Client: My target is a bacterial addiction module toxin of the RelE/StbE family. The site is mostly loops, with adjoining strands and helices, and my binder is a nanobody.

Target: MLQIHFSKQFKKDYKKILKNKKVLKRLQEVISILAQNKELDKNCYPHFLKGKYQKYQECHVLPDLLLIYRIDNNKLILYLIRISSHSEIFE

Starting nanobody: QVQLQESGGGLVQPGGSLRLSCAASGSISSFYYNGWYRQAPGKQRELVAAIFSDGITYYADSVKGRFTISRDNAKNTVYLQMNSLKPEDTAVYYCTARESGVLPSYWGQGTQVTVSS

Computed backbone of the complex, before any changes:
């Protein structure tokens, strides 16, 4: 079981999601799988980011909802970096 | 750099059909995700339909059964077939694409769809 660390930005992003119980439930399912250090289902399309973000991974919690995270296998920490819609993350 | 260009928008009566096209300047085989979004005046941009490279699709509840997204790798084009159009479908429609690990996403400039009698 990985320890979970929430970034400042993730906490801000998360507040916007709290109002939608179905979205929150799905996000919690994805986080739970990651915290167990298990592979996500292929329908999340997990992948590593390139360039300056190459230590981070991204997956689809929903088709338009993207989670950016990092796993430190040495420290056993799951870092939750951002959760936002496709249009909001890249604006 | 990849450019996306929408076409096929226009004015159509309720119940009519339109087919939107999103042509890419390069090969679409590098995209794991293609999406169609729409934005009505005064509203936030919303996801309408998406297709992943393995063929899995998603549709917003408001368009299920009426809209179909598809990819044609040979033509480097993504389509949105819109049937049984309603006034509520009036918006600017944008296509988007993601390459694995690449930020930011690619976006087109948008095409207007107007559904009015």
């Amino acid at each position: 079981m990985l320890q979970i660390h929430f970034s400042k930005q993730f906490k801000k992003d998360y507040k916007k999601i709290l109002k939608n119980k179905k979205v929150l439930k799905r996000l919690q399912e994805v986080i739970s799988i990651l915290a167990q250090n298990k592979e996500l289902d292929k329908n999340c399309y997990p992948h590593f980011l390139k360039g300056k973000y190459q230590k981070y991974q991204e997956c689809h919690v929903l088709p338009d909802l993207l989670l950016i995270y990092r796993i430190d296998n040495n420290k056993l920490i799951l870092y939750l970096i951002r959760i936002s819609s496709h249009s909001e993350i890249f604006e | 750099q990849v450019q996306l260009q929408e076409s096929g928008g226009g004015l159509v009566q309720p119940g009519g059909s339109l087919r939107l096209s999103c042509a890419a300047s390069g090969s679409i085989s590098s995209f794991y995700y293609n999406g169609w979004y729409r934005q009505a005046p005064g509203k936030q941009r919303e996801l309408v339909a998406a297709i992943f490279s393995d063929g899995i699709t998603y549709y917003a509840d408001s368009v299920k059964g009426r809209f179909t997204i598809s990819r044609d790798n040979a033509k480097n084009t993504v389509y949105l077939q819109m049937n049984s159009l309603k006034p509520e479908d009036t918006a600017v429609y944008y296509c988007t694409a993601r390459e694995s690990g690449v930020l930011p996403s690619y976006w087109g400039q948008g095409t207007q769809v107007t559904v009015s009698s």

Consultant: Every structure and outcome here is computed, and none has been checked by experiment. Numbering runs sequentially along each chain, without an antibody scheme. Each variant is built on the running best and compared with it.

Client: What does Phe52→Asn in the binder's CDR2 do?

Consultant: It is predicted to be very harmful. Phe52 rests against target Tyr45 and His60, whereas the variant has no reliably modelled position on the toxin. A small polar amide probably cannot replace a ring against those aromatic side chains.

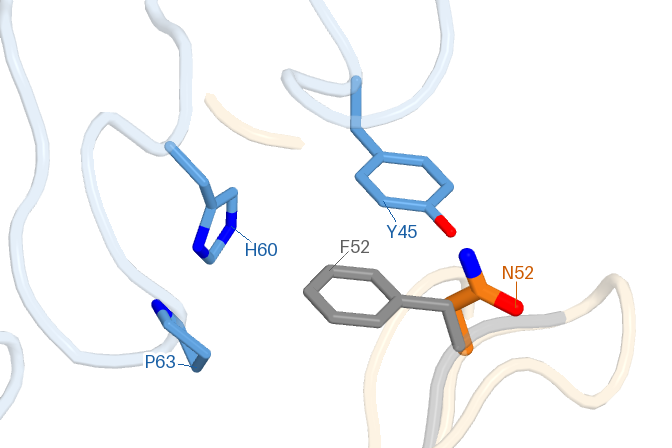
Phe52→Asn overlaid on the earlier pose, with the old side chain gray, the new one orange, and target Tyr45, His60 and Pro63 blue. Here and below, any dashes link polar atoms that lie close in one sampled model; the description keeps to bonds found in a majority of the models.

Client: And Asp54→Lys in CDR2 with Arg98→Leu in CDR3?

Consultant: That variant is a poorer predicted binder, and its placement is uncertain. Asp54 hydrogen-bonds to target Tyr45, while Arg98 forms a salt bridge with target Glu58 and lies against His86 and Phe90. Reversing one charge or removing the other could each be responsible.

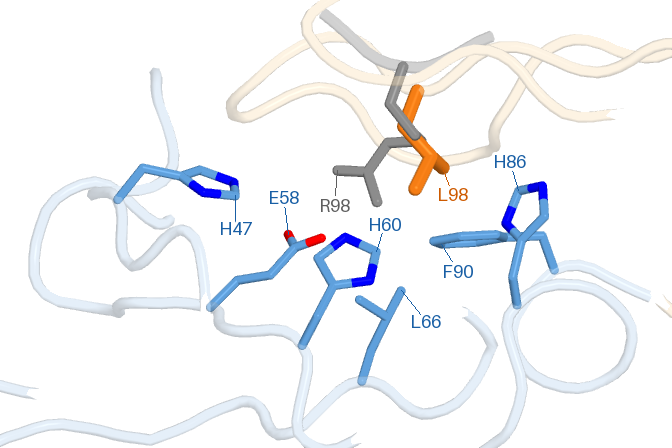
Arg98→Leu among target Glu58, His86 and Phe90.

Client: What about Asn34→Met in CDR1?

Consultant: It is predicted to be neutral and is not kept. Neither side chain touches the target consistently, although binder Leu103 loses contact with target Tyr53.

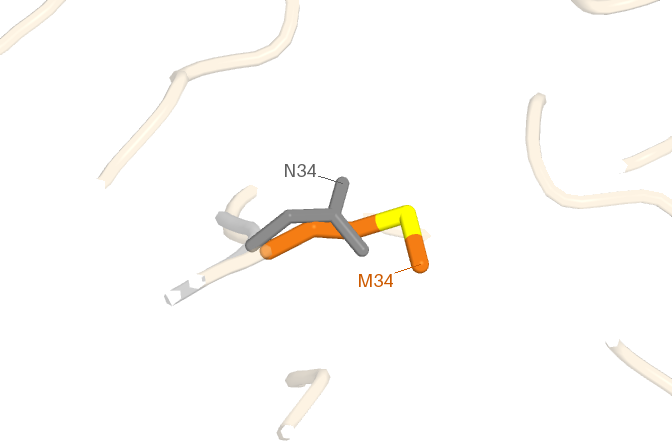
Asn34→Met, with no target residue near enough to draw.

Client: Suppose we combine Phe52→Trp and Arg98→His?

Consultant: The pair is predicted to bind much worse, leaving no dependable complex. Tryptophan may be too bulky beside target Tyr45 and His60, or the shorter, mostly uncharged histidine may fail to pair with target Glu58.

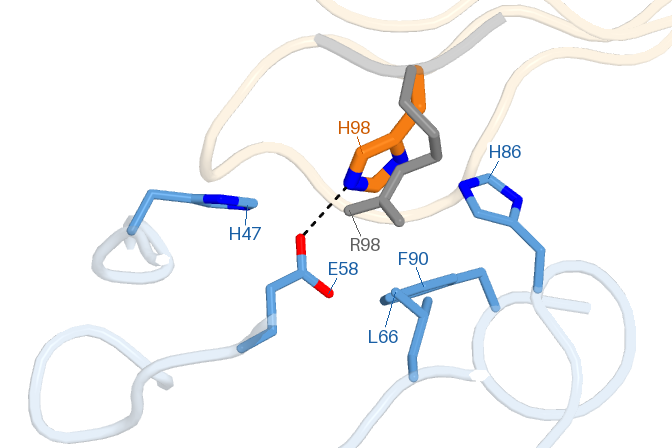
Arg98→His near target Glu58, His86 and Phe90.

Client: How does Pro104→Tyr in CDR3 fare?

Consultant: It is predicted to be harmless but brings no gain, so proline stays. Its contact with target Phe90 disappears, and tyrosine finds no lasting partner. Binder Arg98 picks up target Leu66, which may compensate.

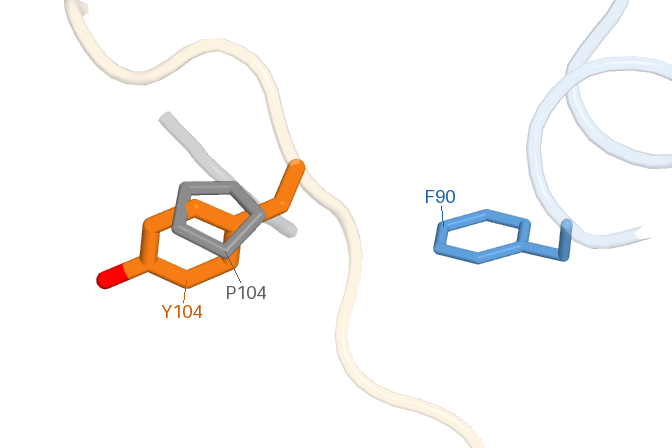
Pro104→Tyr beside target Phe90.

Client: And its neighbor, Ser105→Leu?

Consultant: This performs about the same in silico and is set aside. A hydrogen bond to target His86 becomes nonpolar contact. Binder Ser100 gains a backbone hydrogen bond to target Lys50, but binder Tyr32, Tyr33 and Arg98 lose their links to target Tyr45, Pro63 and His86, respectively. The gains and losses may cancel.

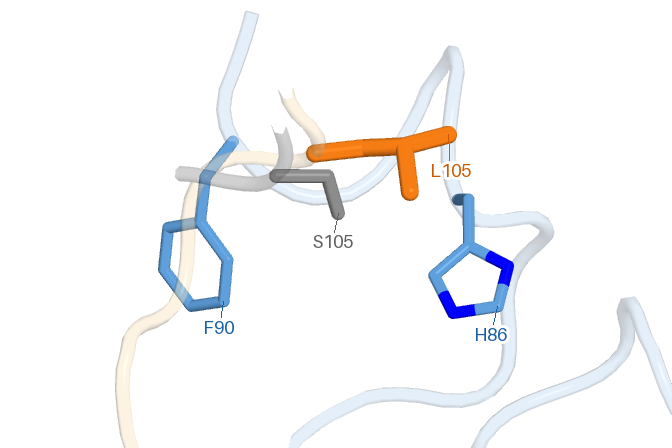
Ser105→Leu with target His86 and Phe90.

Client: What happens with Ser100→Leu, also in CDR3?

Consultant: It is predicted to bind better and becomes the running best. Serine only grazes target His47 and Lys50, while leucine settles against the His47 ring. Covering that ring plausibly outweighs losing the hydrogen bond from binder Tyr33 to the backbone of target Pro63.

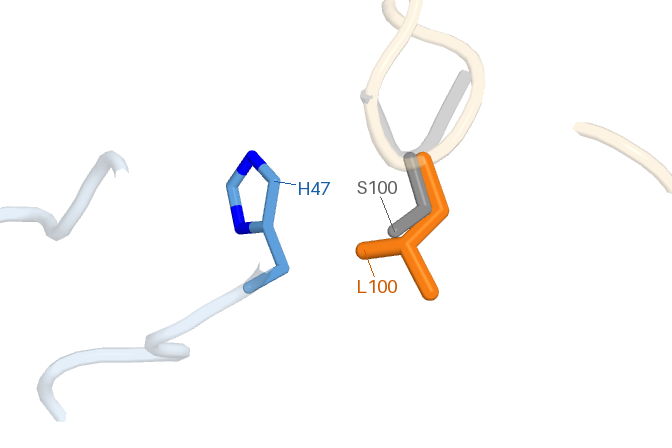
Ser100→Leu next to target His47.

Client: How about Phe52→Gln, Ile56→Leu and Leu100→Asn?

Consultant: Together they are predicted to be strongly deleterious, and no clear binding arrangement emerges. Ile56 only brushes target Tyr45, so the likelier cost is putting polar amides where Phe52 meets target Tyr45 and His60 and Leu100 meets His47.

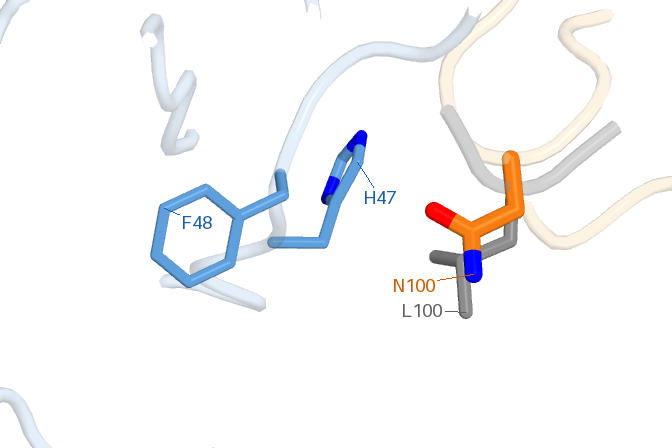
Leu100→Asn by target His47 and Phe48.

Client: What does Tyr32→Gly in CDR1 do?

Consultant: It underperforms in silico. Tyr32 lies against target His47 and His60 and hydrogen-bonds to the latter, while glycine has no stable contact. New contacts elsewhere, including a salt bridge from binder Glu99 to target Lys50, apparently cannot make up for the ring and its hydroxyl.

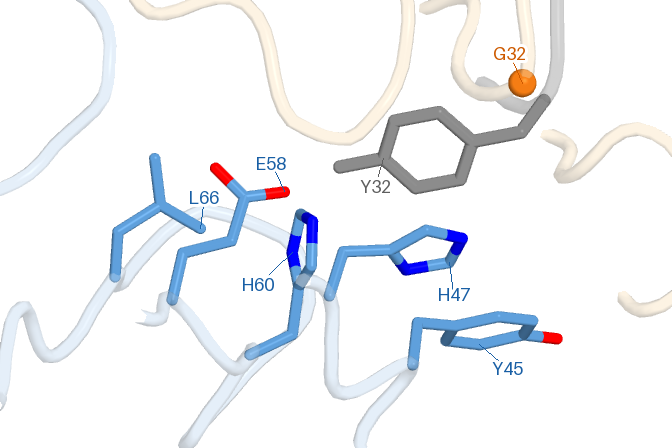
Tyr32→Gly facing target Tyr45, His47 and His60.

Client: And Phe52→Arg, Leu100→Ser and Val102→Tyr?

Consultant: That is a far poorer predicted binder, which cannot be placed with confidence. It swaps the ring against target Tyr45 and His60 for a flexible, charged chain and gives up the leucine on target His47. Val102 scarcely reaches target Lys50, and tyrosine's effect there is unclear.

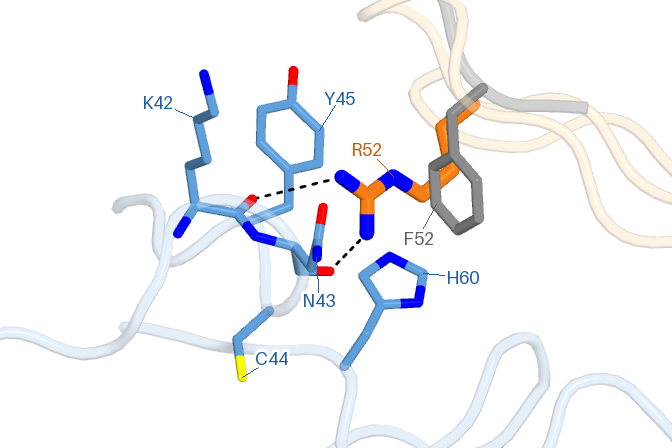
Phe52→Arg near target Asn43, Tyr45 and His60.

Client: What of Tyr32→His, Leu100→Gln and Leu103→Met?

Consultant: The combination is predicted to be harmful. Binder His32 only skims target His60, losing tyrosine's hydrogen bond, though Gln100 still meets target His47. Met103 touches target Ile68 instead of Leu49, Tyr53 and Phe90. Poorer coverage at binder position 32 or 103 could explain it, but the changes are not separated.

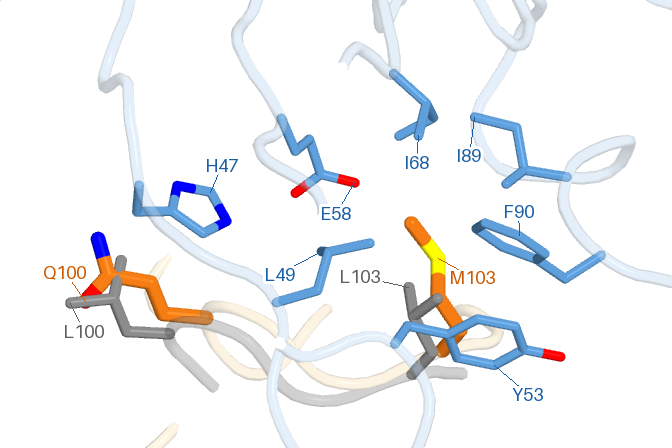
Leu103→Met and Leu100→Gln with target His47, Leu49, Tyr53, Ile68 and Phe90.

Client: How do Tyr33→Pro, Asp54→Thr and Pro104→Leu do?

Consultant: They underperform badly in silico, with no trustworthy geometry to inspect. In the running best, Tyr33 contacts target His60 and His86, Asp54 bonds to target Tyr45, and Pro104 meets target Phe90. Proline at 33 removes an aromatic ring and may distort CDR1, though the other changes could contribute.

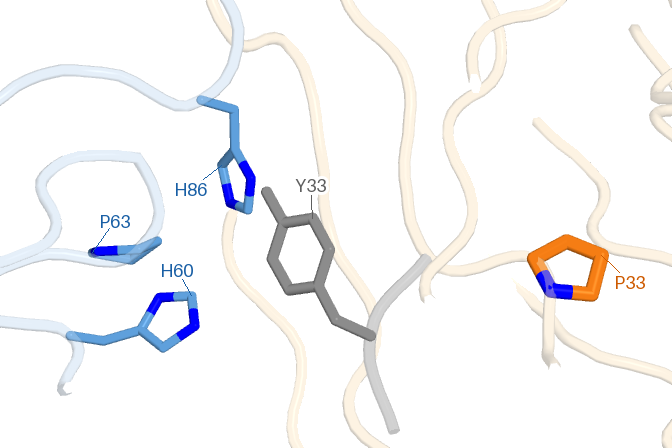
Tyr33→Pro overlaid on the earlier pose, with target His60, Pro63 and His86.

Client: What about Tyr33→Phe, Ile56→Lys and Ser105→Val?

Consultant: This set is predicted to be beneficial, and all three join the running best. Phe33 keeps the contacts with target His60 and His86, suggesting the hydroxyl is dispensable. The long Lys56 side chain hydrogen-bonds to target Asn43. Val105 trades serine's hydrogen bond for nonpolar contact with target His86 and Phe90, while binder Arg98 gains a hydrogen bond to His86. No single change can claim the credit.

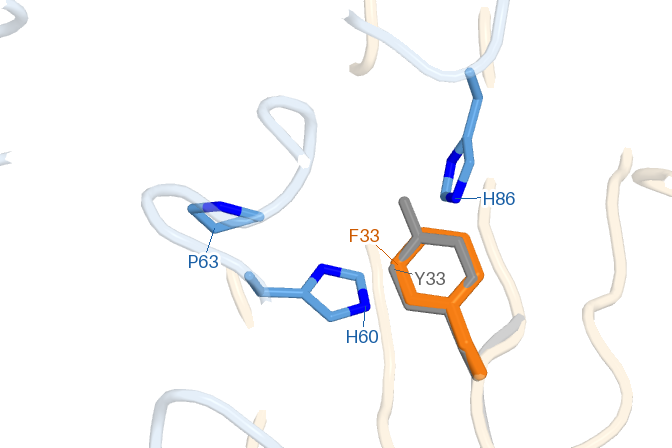
Tyr33→Phe beside target His60, Pro63 and His86.

Client: And Leu103→Phe with Pro104→Leu?

Consultant: The variant outperforms the running best in silico, so both are carried forward. Phe103 retains target Leu49, Tyr53 and Phe90 and also reaches Ile68. Binder position 104 now only grazes target Phe90 with either side chain. Fuller coverage of the hydrophobic patch by the ring is therefore a plausible, though unisolated, explanation.

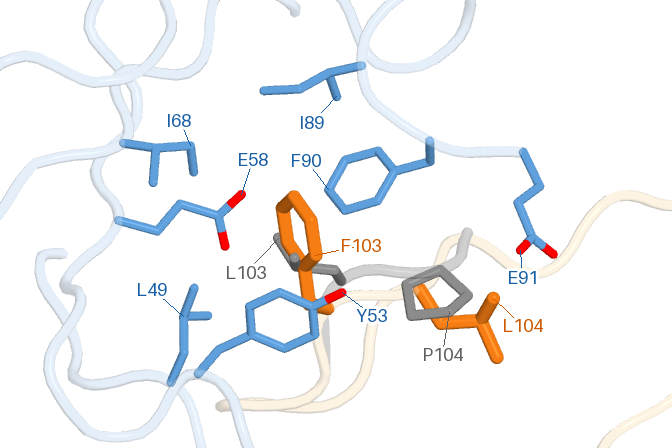
Leu103→Phe and Pro104→Leu with target Leu49, Tyr53, Ile68 and Phe90.

Client: What if Asp54→Glu accompanies Phe103→Leu?

Consultant: It is predicted to bind worse. Glu54 preserves the hydrogen bond and contact with target Tyr45, while Leu103 keeps target Leu49 and Tyr53 but loses Ile68 and Phe90. That again suggests the ring matters, although the longer acid may carry its own cost.

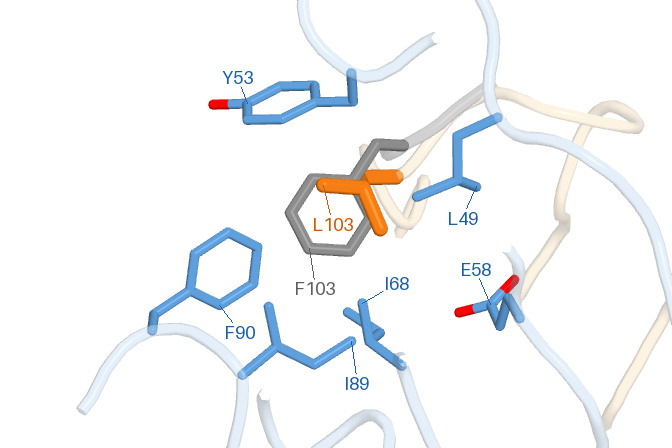
Phe103→Leu among target Leu49, Tyr53, Ile68 and Phe90.

Client: How does Arg98→Pro fare?

Consultant: It is predicted to be highly deleterious, and the model settles on no convincing complex. Proline can supply neither arginine's salt bridge to target Glu58 nor its hydrogen bond to His86. It also lacks the long chain that lies against target Phe90, and may bend CDR3.

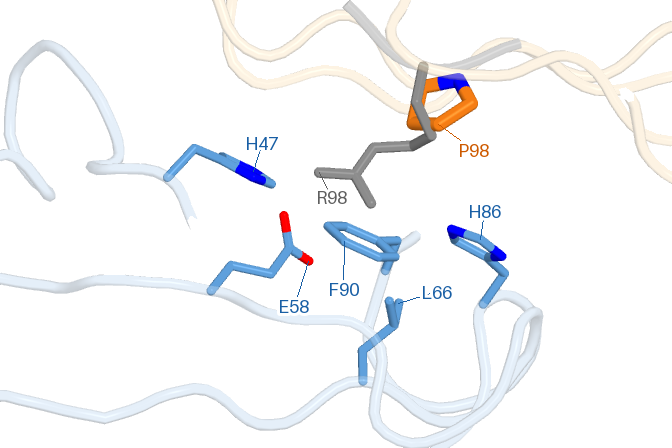
Arg98→Pro overlaid on the earlier pose, with target Glu58, His86 and Phe90.

Client: And Gly101→Tyr in CDR3?

Consultant: The result is a much poorer predicted binder. The backbone hydrogen bond with target Lys50 survives, and tyrosine adds contact with target His47 and Lys50, so the contacts do not explain it. Perhaps the loop needs a backbone shape that glycine adopts more easily.

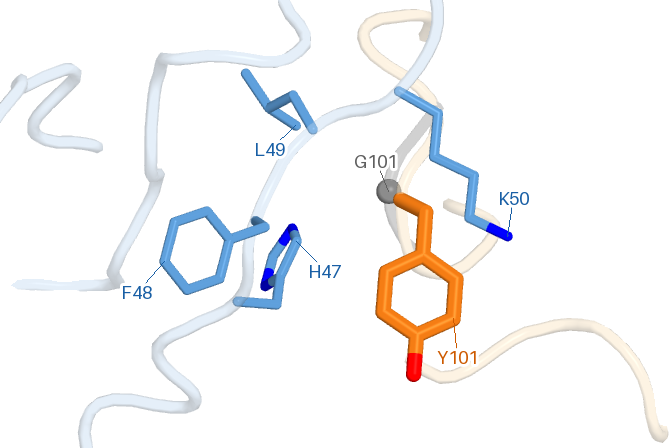
Gly101→Tyr alongside target His47, Phe48, Leu49 and Lys50.

Client: What does Phe33→Trp do?

Consultant: It is predicted to be very harmful. Both rings meet target His60 and His86, so the contacts offer no clear cause. The larger indole may fit poorly there.

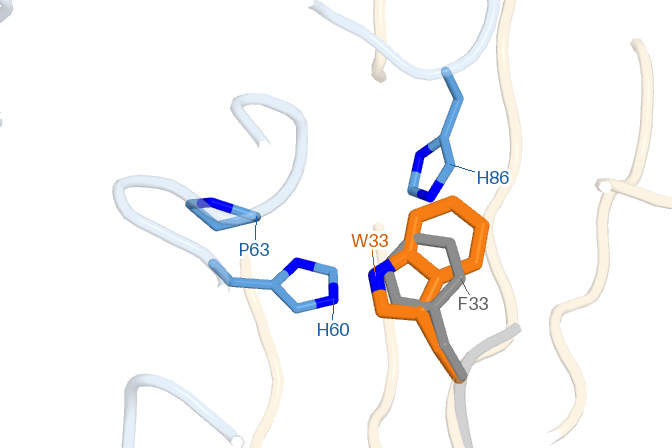
Phe33→Trp near target His60, Pro63 and His86.

Client: Which design comes out best overall?

Consultant: The one carrying Tyr33→Phe, Ile56→Lys, Ser100→Leu, Leu103→Phe, Pro104→Leu and Ser105→Val. It is predicted to bind far better than the start, with a confidently modelled interface.

Its sequence: QVQLQESGGGLVQPGGSLRLSCAASGSISSFYFNGWYRQAPGKQRELVAAIFSDGKTYYADSVKGRFTISRDNAKNTVYLQMNSLKPEDTAVYYCTARELGVFLVYWGQGTQVTVSS

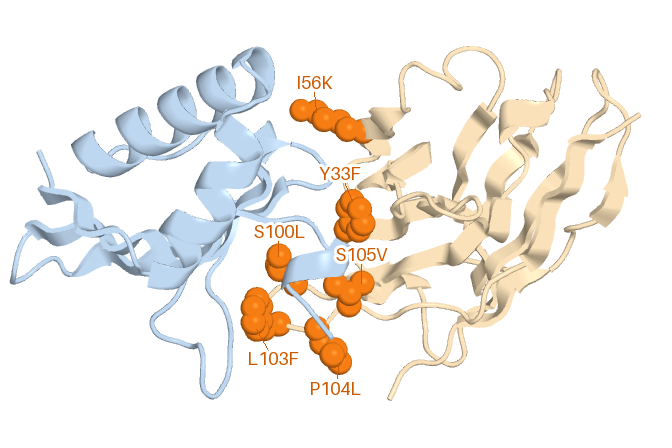
The final complex, with the target pale blue, the binder pale orange and the changed side chains as orange spheres.

Client: So what does this target want from a binder?

Consultant: The predictions favor aromatic side chains against the target's own rings: binder Tyr32 on His47 and His60, Phe33 on His60 and His86, and Phe52 on Tyr45 and His60. In CDR3 they favor Arg98 paired with target Glu58, Gly101 against the backbone of target Lys50, and hydrophobic cover nearby. That means Leu100 on target His47 and, on evidence from combined changes, Phe103 on the target's Leu49, Tyr53, Ile68 and Phe90 patch and Val105 on His86 and Phe90.

The favored design also has polar Asp54 and Lys56 bonding to target Tyr45 and Asn43. Its framework Tyr37, Leu47 and Trp107, never varied, cover the target around Pro63, Asp64 and His86.

The predictions argue against replacing binder Phe52 or Arg98, stripping the ring from position 32, or putting tryptophan at 33 or tyrosine at 101. Extra bulk appears useful only where the target's surface and the binder's loop can accommodate it.